Substitutions in a nanobody modelled against a SWIM-type domain-containing protein

The target is a SWIM-type domain-containing protein from Frigoriglobus tundricola.

Target sequence: MSATFTGVLPARKSSKHSAIQWRPVTDDTHVAGVLTIHTDRASVAYTVSEFPTDWPGRGFLLAKETAGTEPESERYSVFCAAAGPWGDTCDCKGFTYKATCKHVDAVRALVGNAWL

Starting nanobody binder, numbered sequentially: QVQLQESGGGLVEAGGSLRLSCLGSGLISSFARMGWFRQAPGKEREFVASIRWIGDSTNYADSVKGRFTISRDNAKNTVYLQMSSLKPEDTAVYYCAGLNLRLPSVWGQGTQVTVSS

Predicted complex (target, then binder):
Amino acid sequence: MSATFTGVLPARKSSKHSAIQWRPVTDDTHVAGVLTIHTDRASVAYTVSEFPTDWPGRGFLLAKETAGTEPESERYSVFCAAAGPWGDTCDCKGFTYKATCKHVDAVRALVGNAWL
Amino acid sequence: QVQLQESGGGLVEAGGSLRLSCLGSGLISSFARMGWFRQAPGKEREFVASIRWIGDSTNYADSVKGRFTISRDNAKNTVYLQMSSLKPEDTAVYYCAGLNLRLPSVWGQGTQVTVSS
């Protein structure tokens, strides 16, 4: 599949404008697609997979794609609550300190556009 | 291995108030969220409220908004559910839970709340 979808994340007072690209995969692997998040400092690609949760909502694993120079261990788990975005969470440091992060924003954009 | 123990359930008249407590053993700050669920006889377990251990992020089911308040006391390793304006339809076993991302959640044993009309 060669389709690519693009979008813009909400601007936040303390953050720069961010854009996303989404390239779905259609084979039967666990990976739903590749999400690229563009910020003023970097573009970072993540493989995205969905995992089951036992709370109402959807769970997603974002694993950084590496250029062969970084550890494969940078992964972020995102929970999108069924009862609305106030119940969302991510295990990244940004979310831990600010209760917002680009990972949650990006995944919510994908879900809201039905690309996930 | 965190364990959760609910307390504070009981019988209360409609319109009344009750406060549930959930005491954690171990490091409950490792949960992504802590929260309350309930299950009435013959019904599926449903989400009631959740809270982060850091900050002020709370989330409520529509059926309890404005009547229930979730809170925490970090020094006591405890999460609370303050229930007000109780209705007979709030009758259920209430469960405390901790959400682990990518691992099974941890659940308490449950505490019965019965609201008489």
């Amino acid at each position: 599949m060669s389709a690519t979808f693009t979008g813009v994340l909400p601007a936040r007072k303390s953050s720069k404008h961010s854009a996303i690209q989404w390239r779905p995969v259609t084979d039967d692997t666990h990976v739903a697609g590749v999400l690229t998040i563009h910020t003023d400092r970097a573009s970072v690609a993540y493989t995205v997979s969905e995992f089951p949760t036992d709370w109402p909502g959807r769970g997603f694993l974002l694993a950084k794609e590496t250029a062969g120079t970084e550890p494969e261990s940078e992964r972020y788990s995102v929970f999108c609550a069924a009862a609305g975005p106030w119940g969302d969470t991510c295990d990244c440091k940004g979310f831990t300190y600010k209760a917002t992060c680009k990972h949650v924003d990006a995944v919510r954009a994908l879900v809201g556009n039905a690309w996930l | 291995q965190v364990q959760l123990q609910e307390s504070g359930g009981g019988l209360v008249e409609a319109g009344g108030s009750l406060r549930l407590s959930c005491l954690g053993s171990g490091l409950i700050s490792s949960f992504a969220r802590m929260g309350w669920f309930r299950q009435a006889p013959g019904k599926e377990r449903e989400f009631v409220a959740s809270i982060r251990w850091i900050g002020d992020s709370t989330n409520y089911a529509d059926s309890v908004k404005g009547r229930f308040t979730i809170s925490r006391d970090n020094a006591k390793n405890t999460v609370y559910l303050q229930m007000s304006s109780l209705k007979p339809e709030d009758t259920a076993v209430y469960y405390c839970a901790g959400l682990n991302l990518r691992l099974p959640s941890v659940w308490g044993q449950g505490t019965q709340v019965t609201v008489s009309s």

All structures and binding effects described here are inferred by computation, not observed experimentally.

The first variant carries S50N, T58A and R102G. In the binder's CDR2, S50 rests against target W55 and T58 grazes target W86; in CDR3, R102 lies along target F51, L61 and S77, near the like-charged R75. The variant ranks far lower, and no binding pose is reliably predicted. Glycine removes a long side chain from a partly nonpolar patch, which may contribute.

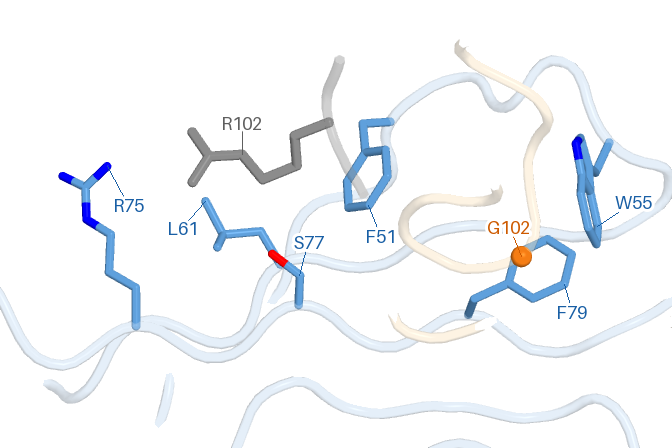
R102G overlaid on the earlier pose near target F51, L61 and S77, with the old side chain gray, the new orange and target residues blue. Each close-up shows one of several predicted models, with close polar atoms joined by dashes; the description keeps to bonds found in a majority of the models.

Next come R33Q, I54L and L99V. R33 (CDR1) contacts target W55 and G87 and hydrogen-bonds to the W86 backbone, I54 (CDR2) brushes target T96, and L99 (CDR3) meets target W55 and F79. The calculation strongly disfavors the set, leaving its placement uncertain. Valine may be too short to reach both aromatic rings.

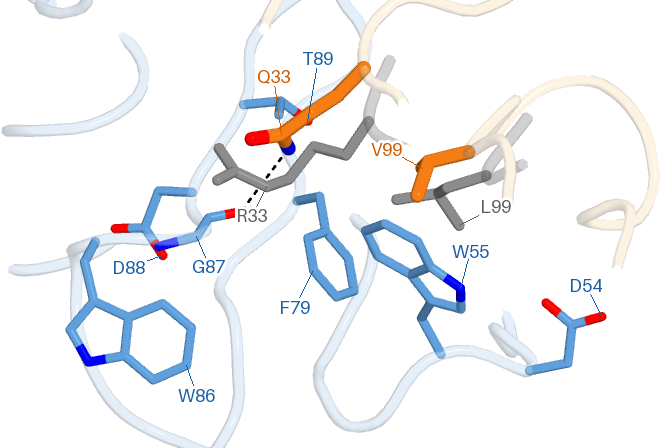
R33Q and L99V with target W55, F79, W86 and G87.

I54M, T58S and R102N alter the binder's light contacts with target T96 and W86 and its hold on the F51 patch. This variant ranks far lower, without a dependable pose. Asparagine lacks arginine's long aliphatic stem, one possible cause.

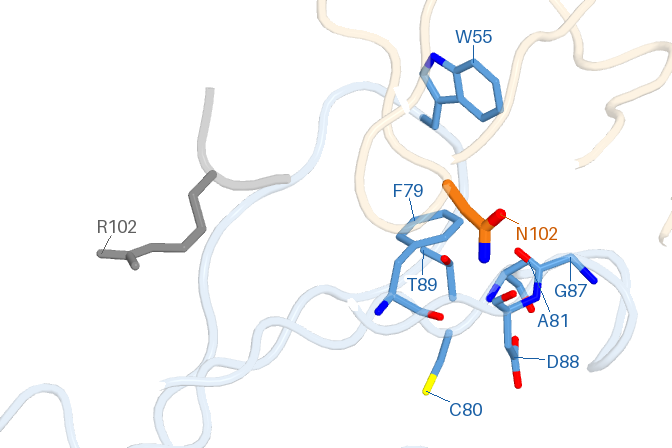
R102N overlaid on the earlier pose, with target W55, F79 and T89.

R52N, S57Y and P104F follow. In CDR2, R52 leans on target F95 and hydrogen-bonds to the F95 and T96 backbone, while S57 bonds to the target W86 backbone; P104 (CDR3) skims target D54. The combination is heavily disfavored and has no clear docking position. Asparagine probably cannot span the distance arginine does.

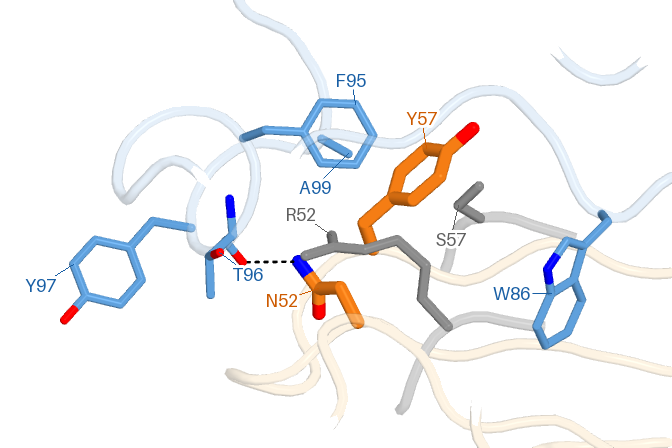
R52N and S57Y with target W86, F95 and T96.

A32Q and R52Y change a CDR1 alanine at the edge of target T89 and the arginine bound to target F95 and T96. The pair ranks far lower, with no trustworthy complex. Tyrosine offers bulk but cannot reproduce arginine's fan of hydrogen-bond donors, which may matter here.

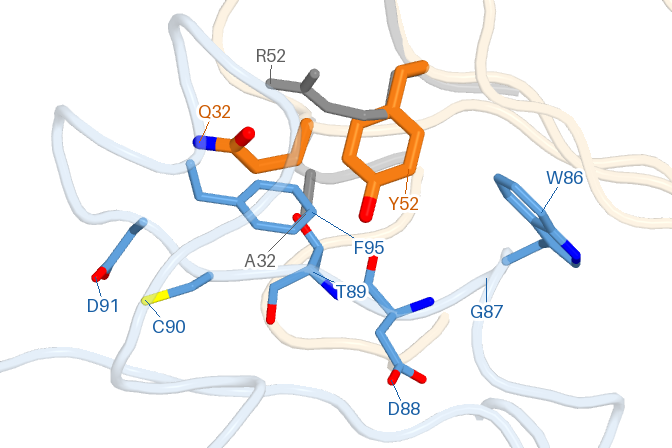
R52Y and A32Q overlaid on the earlier pose, with target T89 and F95.

R33K and R102K exchange the arginines facing target W55 and F51 for lysines. The calculation strongly disfavors this and settles on no pose. Both charges are retained, so positive charge alone appears insufficient at one or both sites.

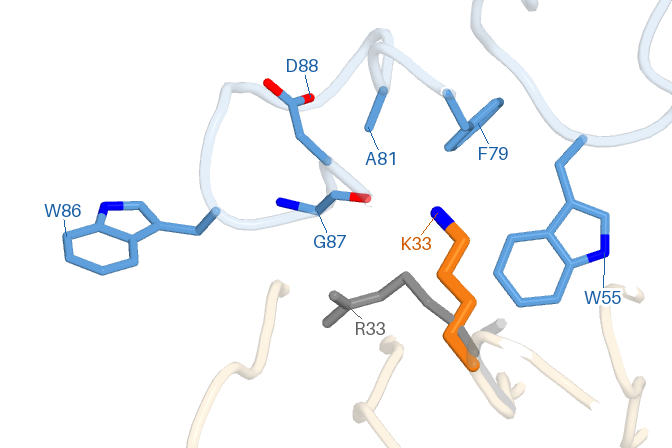
R33K overlaid on the earlier pose, with target W55, W86 and G87.

I54R and N100G replace the isoleucine bordering target T96 and a CDR3 asparagine without a lasting target contact. The variant ranks far lower and cannot be placed reliably. The sparse original contacts do not explain so large a drop.

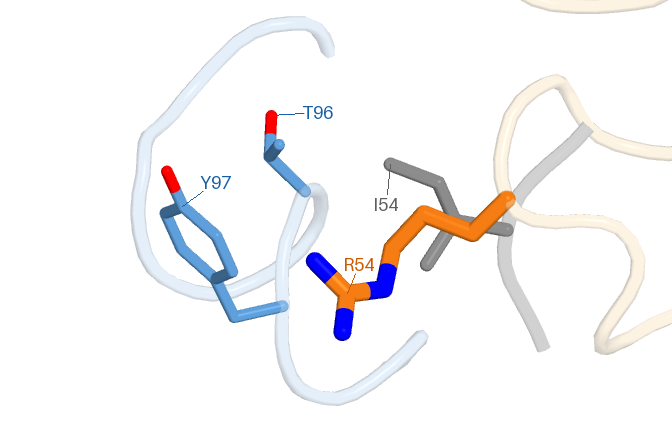
I54R with target T96 and Y97.

S50T, R52Y and L101F affect the binder's contacts with target W55, with F95 and T96, and, through L101 in CDR3, with S77 and T89. They are heavily disfavored, and the pose becomes uncertain. Losing R52 is again a plausible cause, although the other enlarged side chains could crowd the interface.

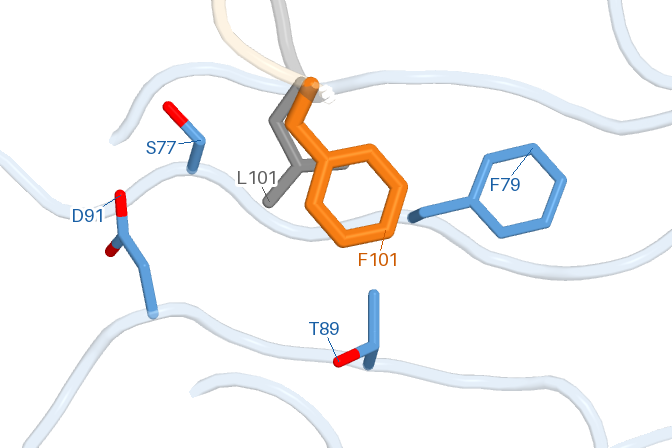
L101F overlaid on the earlier pose, with target S77 and T89.

R33F and L99F put aromatic rings at two positions adjoining target W55. The variant ranks far lower, with no convincing arrangement of the chains. Two rigid rings may not fit around the tryptophan.

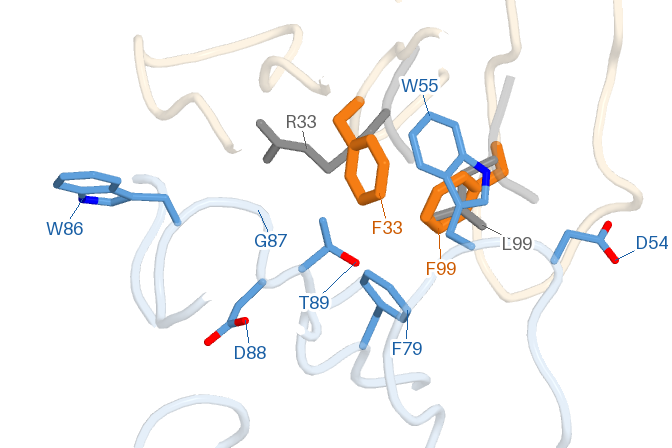
R33F and L99F with target W55, F79 and G87.

R52Q and T58K change the arginine at target F95 and T96 and the threonine skirting target W86. The calculation strongly disfavors them and yields no secure pose. Glutamine can donate hydrogen bonds, but may lack the necessary reach or charge.

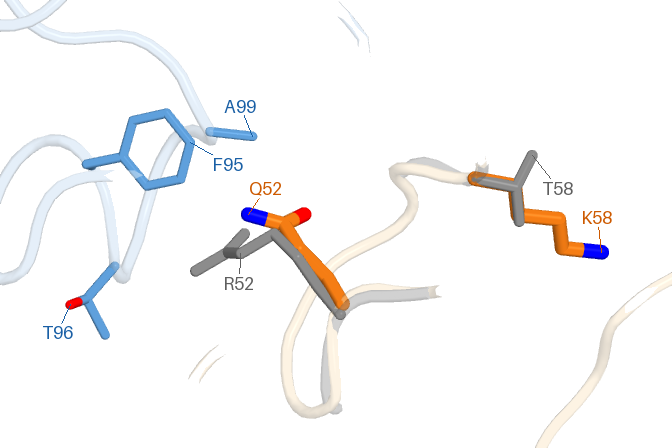
R52Q and T58K overlaid on the earlier pose, with target F95, T96 and A99.

G35I, S57G and G98I are next. G35 (CDR1) and G98 (CDR3) just reach target W55, and S57 bonds to the target W86 backbone. The variant falls far lower in rank, its placement unresolved. Branched side chains may obstruct the space the glycines leave for W55, or disturb the nanobody's fold.

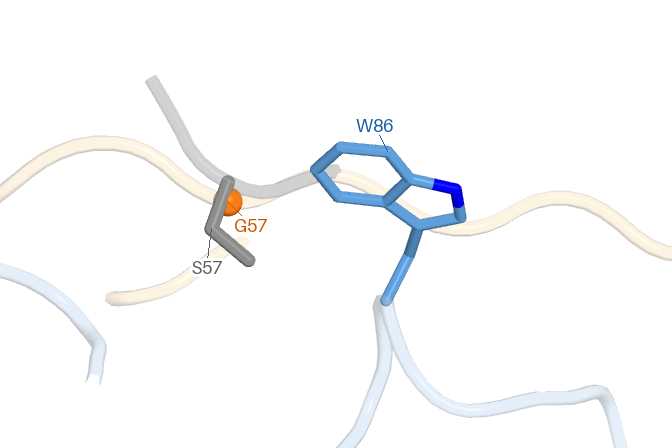
S57G overlaid on the earlier pose, with target W86.

W53V, N100G and P104D involve little direct contact: W53 (CDR2) and N100 do not consistently touch the target, and P104 only skims target D54. This variant ranks higher and becomes the running best, carrying all three substitutions forward. None of the new residues holds a persistent contact. Elsewhere, binder A32 settles against target T89, L103 gains target F51, and L101 moves from target S77 and T89 to D91, while N59 loses its hydrogen bond to the target A83 backbone. The benefit may come from reshaped loops, though no substitution is isolated. N100G is evidently acceptable in this setting, casting suspicion on I54R in the earlier pair.

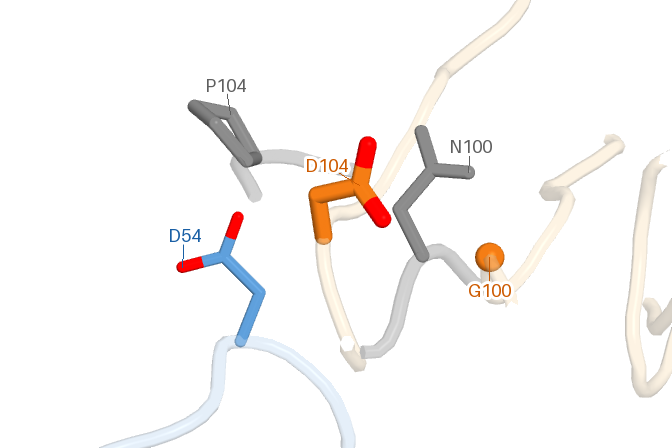
P104D and N100G with target D54.

On this background, R52D and L99P replace the arginine engaging target F95, T96 and now A99, and the leucine against target W55 and F79. They are heavily disfavored, with no credible pose. Aspartate cannot donate hydrogen bonds to backbone carbonyls, and proline may distort CDR3.

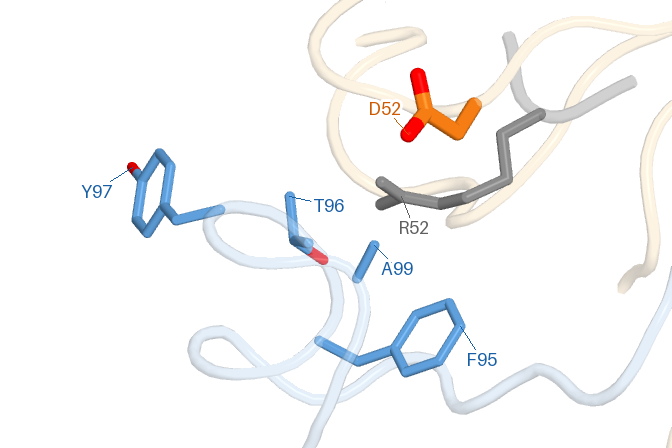
R52D with target F95, T96 and A99.

L103I and D104G alter neighbors in CDR3: L103 nestles among target F51, T53, S77 and F79, whereas D104 has no stable partner. The variant ranks far lower and its docking is uncertain. Isoleucine's branching may suit the patch poorly, or glycine may loosen the loop.

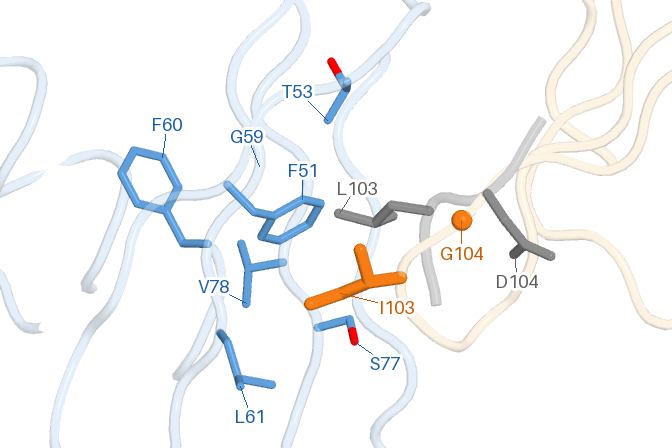
L103I and D104G with target F51, T53 and S77.

G35W, L99A and L101S change the glycine beside target W55, the leucine on target W55 and F79, and the leucine on target D91. The calculation strongly disfavors the set and finds no reliable complex. Tryptophan probably crowds W55, while alanine and serine give up nonpolar surface.

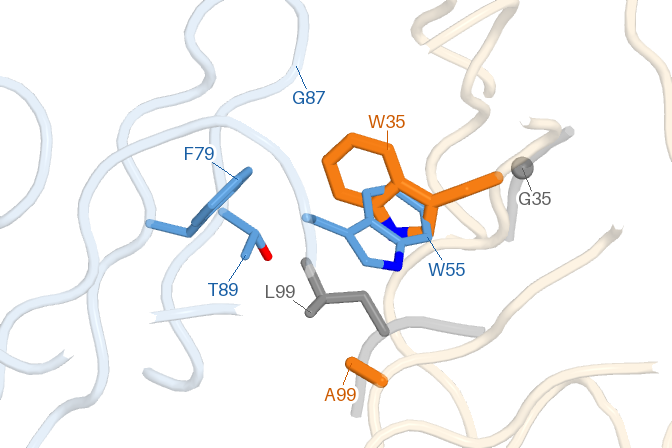
L99A and G35W overlaid on the earlier pose, with target W55 and F79.

R33G and S57D replace two residues that hydrogen-bond to the target W86 backbone, with R33 also covering target W55 and G87. The pair is favored by the calculation and is kept as the running best. G33 only grazes W55, and D57 lies against W86. Binder R52 gives up its bond to the target F95 backbone, bonds to the W86 backbone and contacts G87. Framework F47 shifts from target A83 to P56, which F37 releases. Removing R33 may let R52 take over its role, which the larger glutamine, lysine and phenylalanine might have blocked, but the contribution of D57 cannot be separated.

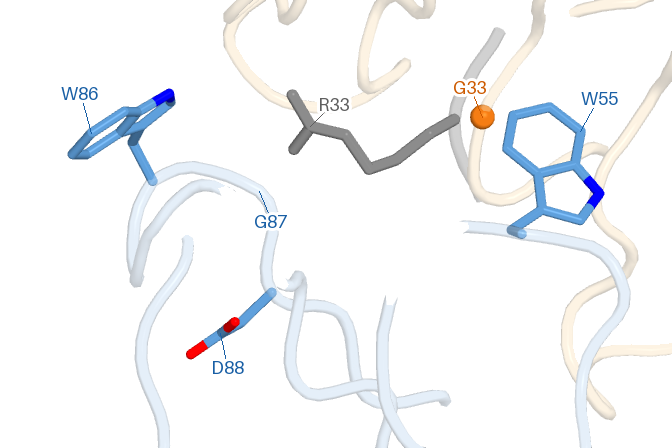
R33G with target W55, W86 and G87.

I54F and D57V replace the isoleucine, now seated against target F95, T96 and A99, and the aspartate on target W86. The variant ranks lower and is not kept. Both new residues retain those partners, while binder L101 regains target D91 and N59 loses target A83. These contacts do not clearly explain the decline; a bulkier ring or the lost negative charge could be responsible.

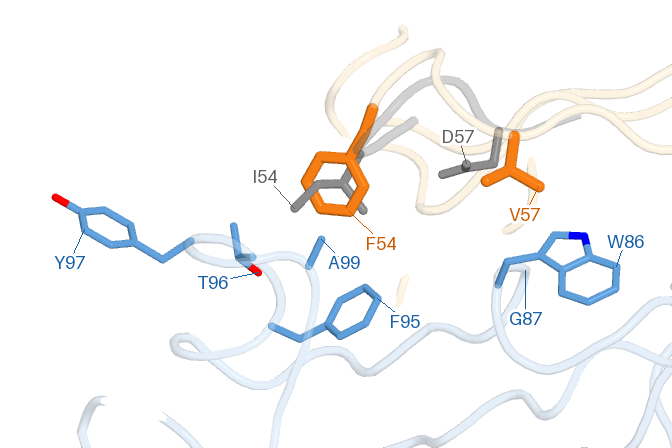
I54F and D57V with target W86, F95, T96 and A99.

The best design overall carries R33G, W53V, S57D, N100G and P104D. It ranks far higher than the start, and its interface is predicted with confidence.

Final sequence: QVQLQESGGGLVEAGGSLRLSCLGSGLISSFAGMGWFRQAPGKEREFVASIRVIGDDTNYADSVKGRFTISRDNAKNTVYLQMSSLKPEDTAVYYCAGLGLRLDSVWGQGTQVTVSS

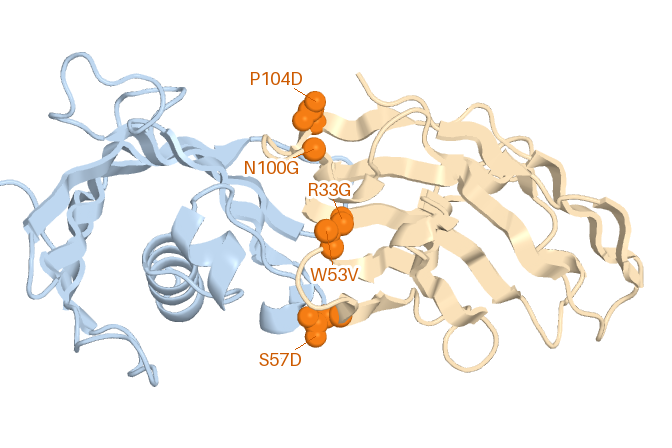
The final complex, with the target pale blue, the binder pale orange and side chains that differ from the start as orange spheres.

The predictions favor a binder that surrounds target W55 with nonpolar or small side chains: F37, S50, A97 and L99, with F47 on neighboring target P56. Binder S105 hydrogen-bonds to target D54 and W55, and W107 rests against D54. Leucines at binder positions 99 and 103 suit the patch around target F79 and F51. Along target W86 to T89, the preferred arrangement has the long hydrogen-bond donor R52 reaching the W86 and D88 backbone, with A32 and D57 alongside and glycine at position 33. Binder I54 supplies a branched nonpolar side chain for target F95, T96 and A99.

The predictions discourage replacing binder R52, I54, L99 or L103 and adding bulk at G35 or G98. Variants replacing R102 also rank far lower, although it is not among the final interface contacts. Because every variant combines substitutions, these preferences remain inferences about individual positions.